Binder edits against the YcgL domain-containing protein PP_4590

Target, YcgL domain-containing protein PP_4590: MKRICSIYKSPRKNEMYLYVLKADGLERVPEGLLPFFGTPVHAFDLVLTPERKLAREDITKVLENLESQGYHLQMPPLEDEYIEHLPEELLRRNDPV

Starting antibody Fv, numbered sequentially along each chain: VH: EVQLVQSGAEVKKPGASVKVSCKASGYTISFFNMHWVRQAPGQGLEWIGYIEVGSGKPTYRRKFQGRVTMTADTSTSTVYMELSSLRSEDTAVYYCAREAPIIGIILYWGQGTLVTVSS VL: DVQVTQSPSSLSASVGDRVTITCRSSQSLIDSAGINLLSWYLHKPGKAPQLLIYEGSFRLSGVPDRFSGSGSGTDFTLTISSLQPEDFATYYCQQSYSDLPTFGQGTKVEIK

Backbone model:
């Protein structure tokens, strides 16, 4: 399925990104995520297709999250310490399993 | 917030070597490729190569193969490019540049380092 | 290797003019996902290059909307709809289709 995705940078954590469908904007992002993420700063618009390659993320996982929950959170590298501070329900939503 | 700060200008004689440093801040360098690009006076931008910082594996444009060495020191967050057997035509501004994290395009650039090769 | 060639090599223009710069590739730059792997950069003496347009037509955030990219496959165009004083610079296209990126030779935009 072909979609235009907007990708936002976190002002609080370098290399943490939030993917949303452009048509939805931030409407489907949980309120509990935004205090942790900070005010999103737009970085890229991309066309997402199943064939697209992303530098650090699995396109299948990103598309699944966008379809099921309306957002995908990309953690910075070495993100184990950041995961410990996220609310449990948000971690389950982003978990690929 | 990603910043690339390069070492200062250098003046070298033909046949010498130069080693330009690029200190990165605002991210973990081992997860990203670092490119090097130069511009000689009156010329366009010329891609030299890149290093996969995490593995230390470089890839060089054929023109520079055998004369260029790219290395990284993750403990100091610094990437290096060394060019040997310098000639006057190597006079240029040398840039380090990092890829965007989401897509493979060059996004963040150092301020440039002027290397002057004169006899 | 994939080569990209710009036209013109230089041009003279006045503030307010519409400027177009073309980039032709030796082969198609469309990848298996249908993405045009061509970027446009602006470069001023004494400053680092700046990315303007990526993937043929997407404007990087913060780039003024007077800059637009168009084209597909082998033929691409950068357009500046109304030239401003800060736009006098050299512009480069760059292909990222291959593992060995290449820049066009540049187009210098000078004040008339």

All structures and outcomes here come from model predictions, not from experiments.

The first mutant changes I to V at position 102 of VH, in CDR-H3. In the starting design, which is the current lead, this isoleucine rests against target I7, Y17 and F44 and shares a backbone hydrogen bond with A55. The predicted consequence is greatly weakened binding. The mutant cannot be placed on the target with confidence, so its contacts are unknown. Valine is only one carbon smaller, which suggests that this hydrophobic patch needs a close fit.

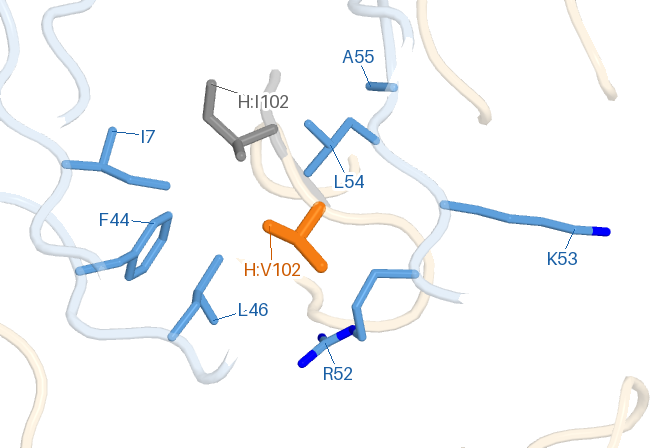
I to V at VH position 102, with the old side chain gray, the new one orange and target residues, including I7, F44 and A55, blue. Only one of the repeated predictions is pictured each time, with dashes for its possible hydrogen bonds; the text counts only contacts that most of the models share.

Also in CDR-H3, I to L at position 105 of VH alters a residue that only grazes target F44. As modelled, the binder outperforms the current lead, and the edit is kept. The leucine has no consistent target contact in this mutant, so contacts do not explain the gain. Moving the branch away from the backbone may suit the loop's shape.

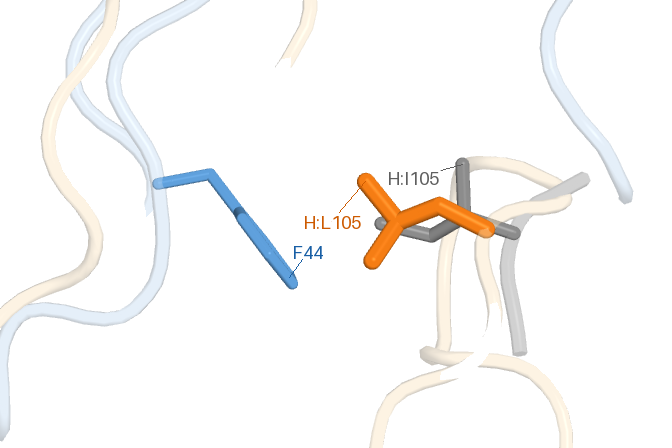
I to L at VH position 105, with target F44.

Y to N at position 54 of VL replaces a framework tyrosine that lies against target F44 and hydrogen bonds to the D45 backbone. With the current lead as the baseline, the edit sharply lowers predicted affinity. Asparagine keeps the hydrogen bond but loses the packing. The binder shifts, gaining VH contacts with target N14 and E15, while VH P101 leaves target F44 and VH I102 leaves target I7 and Y17. The ring probably helps keep the binder seated.

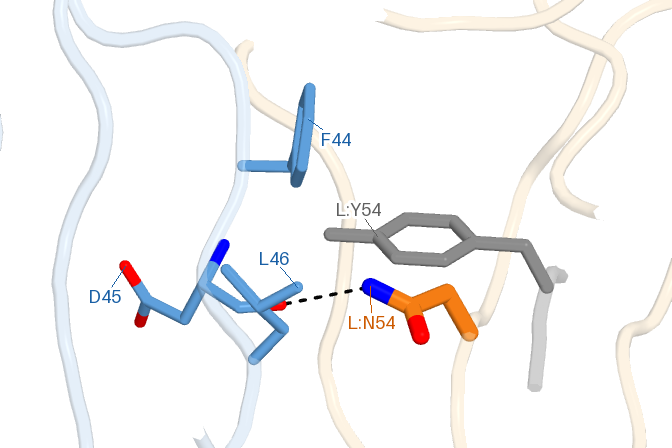
Y to N at VL position 54, with target F44, D45 and L46.

In CDR-L2, E to Y at position 55 of VL replaces the salt-bridge partner of target R52. The modelled interaction with the target suffers badly. No reliable pose emerges, but a likely cause is that a bulky, neutral ring cannot supply the negative charge that pairs with the arginine.

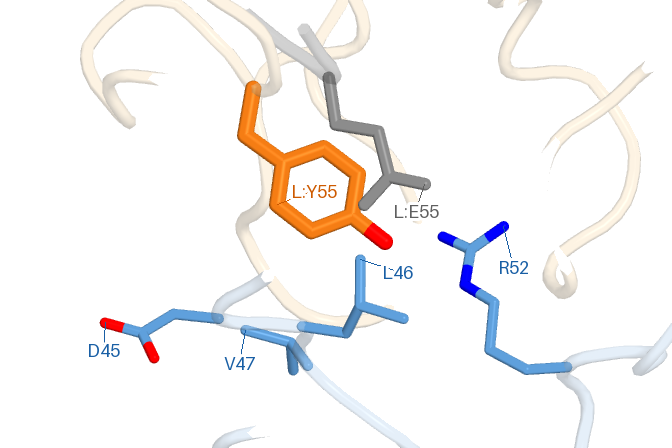
E to Y at VL position 55, with target D45, L46, V47 and R52.

Y to V at position 54 of VL puts a small hydrophobic residue where tyrosine meets target F44 and the D45 backbone. The predicted outcome is a large loss of affinity. Valine only brushes target D45 and L46, and the binder moves. Despite added VH contacts with target N14, E15 and A55, VH P101 loses target F44, and VH I102 loses target Y17 and its backbone bond to A55. Valine seems too short to do the ring's work.

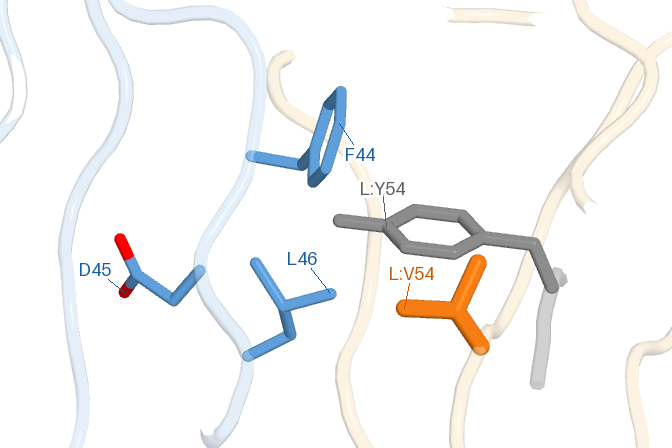
Y to V at VL position 54, with target F44, D45 and L46.

P to L at position 101 of VH changes a CDR-H3 proline that touches target Y17 and F44. The computed consequence is much weaker binding. In a shifted pose, the leucine takes over the contacts of VH I102 with target I7, Y17 and A55, while VH I102 moves to target L46 and VH I103 to target L54. The loop appears to slip by one residue, suggesting that the rigid proline holds it in register.

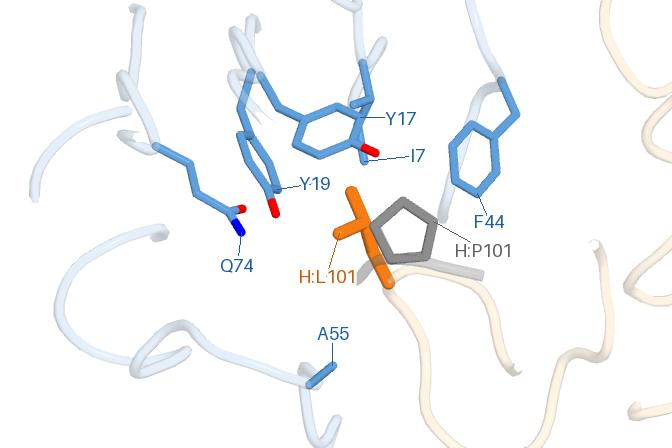
P to L at VH position 101, with the current lead overlaid on the mutant's pose near target I7, Y17, F44 and A55.

In CDR-L1, S to D at position 32 of VL adds a charge where serine lightly touches target E51. The binder is predicted to perform much like the current lead, and serine stays. Aspartate makes the same marginal contact, perhaps too glancing for the like charges to matter.

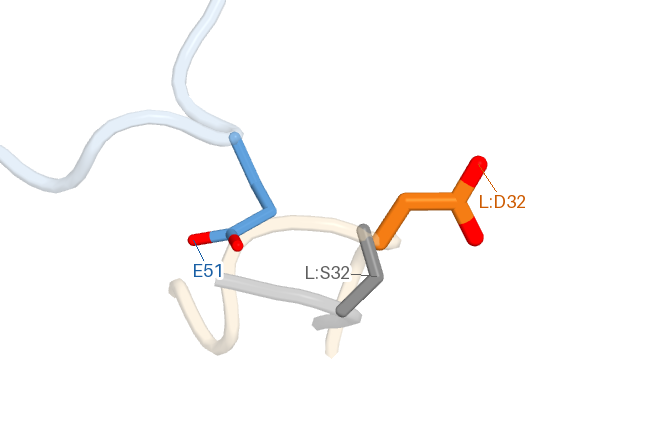
S to D at VL position 32, with target E51.

G to K at position 104 of VH replaces a CDR-H3 glycine that has no persistent target contact. Relative to the current lead, the edit raises predicted affinity and is carried forward. Lysine finds no steady partner either. Elsewhere, VH G26 regains a backbone hydrogen bond to target N14, VH R98 regains a salt bridge to target E15, and VH Y27 also meets that glutamate, while VH A100, P101 and I103 lose their packing with target F44. The benefit is probably indirect, since replacing glycine restricts the shapes a loop can take.

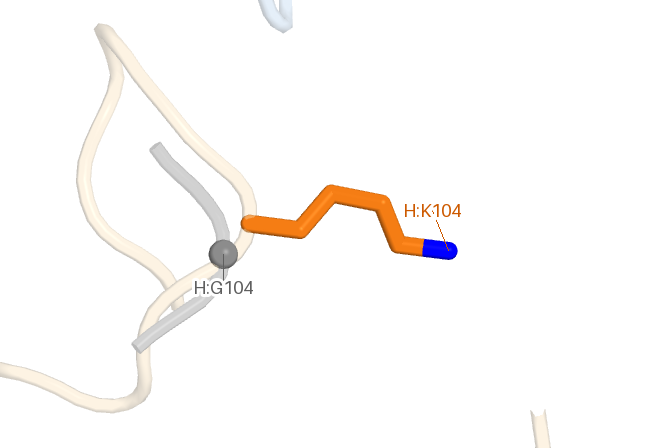
G to K at VH position 104, with no target residue near enough to show.

A to P at position 100 of VH changes a CDR-H3 alanine that just reaches target F44. The predicted interaction benefits, and this mutant becomes the current lead. The new proline sits against F44, and neighbouring VH P101 gains contacts with target E15 and R56 and a backbone hydrogen bond to Q74. VH Y27 loses target E15, and VL S61 loses a hydrogen bond to target A43. Proline may both fill space and stiffen the loop in a useful shape.

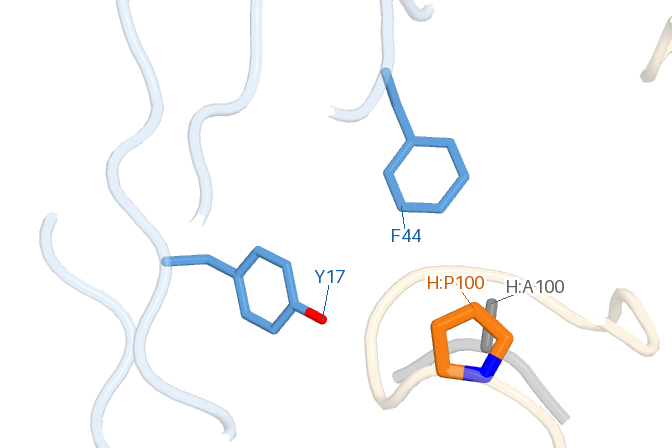
A to P at VH position 100, with target Y17 and F44.

Y to L at position 54 of VL gives an aliphatic side chain to the site touching target F44 and the D45 backbone. The predicted outcome is a loss of affinity. Leucine still meets F44 but makes no hydrogen bond to D45. VH P100 loses target F44, although VL F58 and S61 add contacts with target L46 and A43, respectively. Together with asparagine and valine, this suggests that the site needs both tyrosine's bulk and its hydrogen bond.

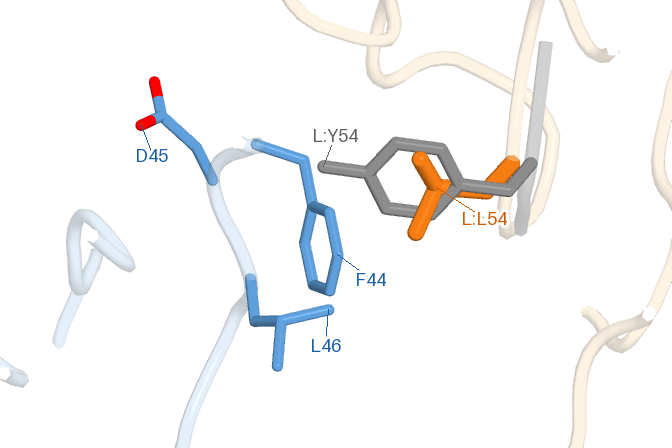
Y to L at VL position 54, with target F44, D45 and L46.

A to G at position 33 of VL removes a CDR-L1 methyl group lying against target E51 and R52. The expected consequence is roughly preserved binding, and alanine stays. Glycine only skims target T49 and E51, while VH I103 regains target F44. The alanine's packing may be worth little, or the regained contact may offset its loss.

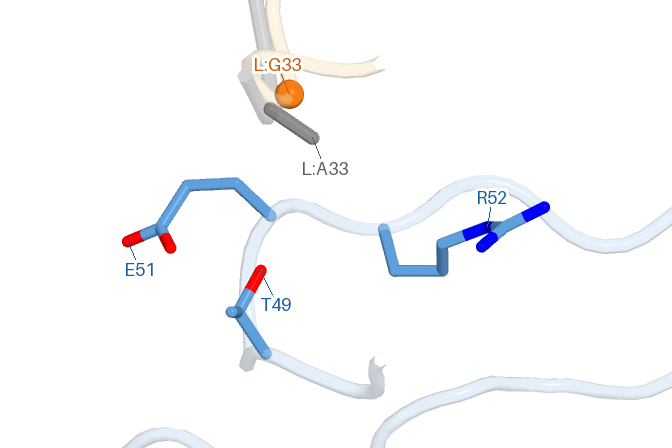
A to G at VL position 33, with target T49, E51 and R52.

In CDR-H1, F to Y at position 31 of VH adds a hydroxyl to a residue that leans on target P77 and L78 and hydrogen bonds through its backbone to R56. As modelled, the binder performs about like the current lead, which is retained. Tyrosine keeps those contacts, reaches target E79 and hydrogen bonds to the L78 and E79 backbones. These new bonds may merely replace ones made with water.

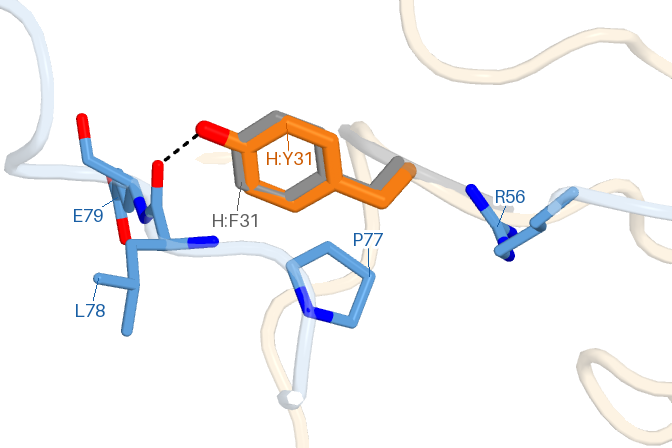
F to Y at VH position 31, with target R56, P77, L78 and E79.

E to R at position 55 of VL reverses the charge paired with target R52. Against the current lead, the edit greatly lowers computed affinity. The pose is too uncertain to show contacts. Repulsion between the arginines is plausible, but neutral tyrosine also fares badly, so the missing carboxylate is the likely common cause.

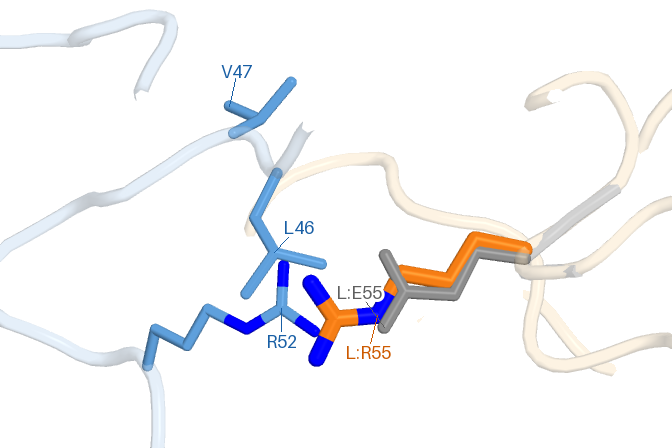
E to R at VL position 55, with the mutant overlaid on the current lead's pose near target L46, V47 and R52.

I to F at position 102 of VH enlarges the residue now touching target I7, Y17, Y19 and F44 and bonded to the A55 backbone. The predicted interaction suffers severely. Phenylalanine keeps all those contacts, and although VH P101 loses target E15 and Q74, other VH residues add packing. Contacts alone do not explain so large a drop. Since smaller valine also does poorly, the site probably favors isoleucine's particular size and shape.

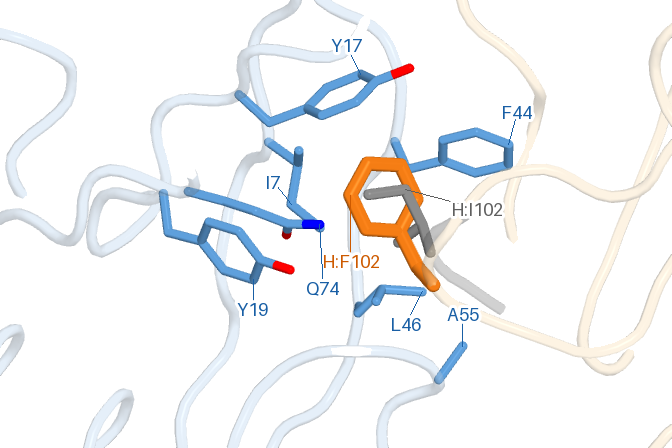
I to F at VH position 102, with target I7, Y17, Y19, F44 and A55.

In CDR-L2, S to A at position 61 of VL changes a serine that touches target H42 and A43 and hydrogen bonds to the H42 backbone. The predicted outcome is essentially no change in affinity, and serine stays. Alanine keeps the packing without the hydrogen bond, which suggests that the bond contributes little.

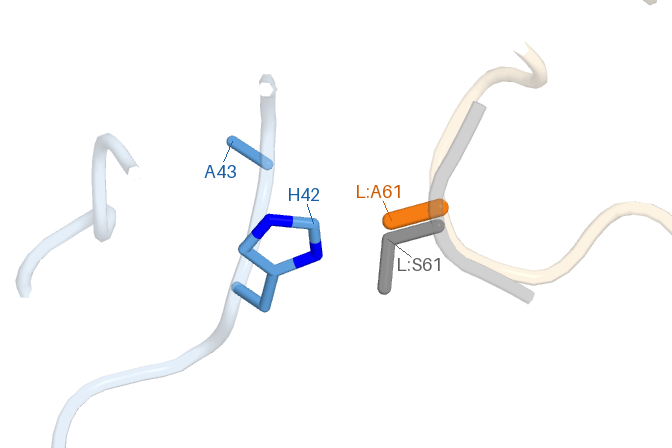
S to A at VL position 61, with target H42 and A43.

The best design carries three VH edits, all in CDR-H3: A to P at position 100, G to K at position 104 and I to L at position 105. It is predicted to bind far better than the start, and its interface is modelled with confidence.

Final design: VH: EVQLVQSGAEVKKPGASVKVSCKASGYTISFFNMHWVRQAPGQGLEWIGYIEVGSGKPTYRRKFQGRVTMTADTSTSTVYMELSSLRSEDTAVYYCAREPPIIKLILYWGQGTLVTVSS VL: DVQVTQSPSSLSASVGDRVTITCRSSQSLIDSAGINLLSWYLHKPGKAPQLLIYEGSFRLSGVPDRFSGSGSGTDFTLTISSLQPEDFATYYCQQSYSDLPTFGQGTKVEIK

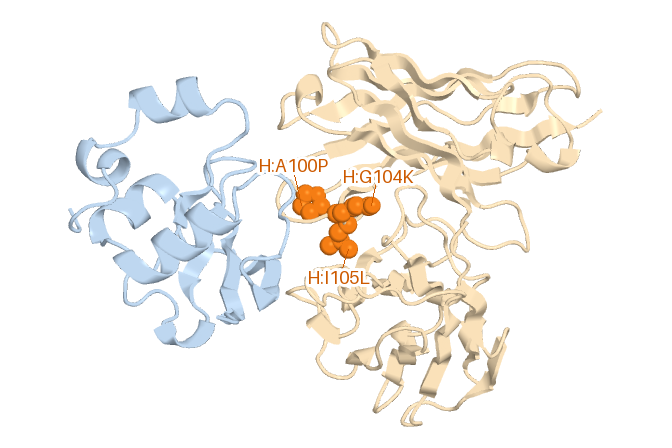
The whole final complex, with the target pale blue, the binder pale orange and the side chains that differ from the start as orange spheres.

The predictions favor a well-shaped, probably stiff CDR-H3 over the target's hydrophobic strand residues I7, Y17, Y19 and F44. That means isoleucine at VH 102, with its backbone bonded to target A55, and prolines at VH 100 and 101. Leucine is preferred at VH 105, where it touches target F44 in the final design, and lysine is preferred to glycine at VH 104 even without a direct contact. In VL, they favor tyrosine at 54, to reach both target F44 and the D45 backbone, and glutamate at 55, opposite target R52.

VH 31 and VL 32, 33 and 61 tolerate the edits tried, with no predicted gain. The changes to avoid, on these predictions, are shrinking or enlarging VH I102, giving up the proline at VH 101, removing the phenol ring of VL Y54 and losing the negative charge of VL E55.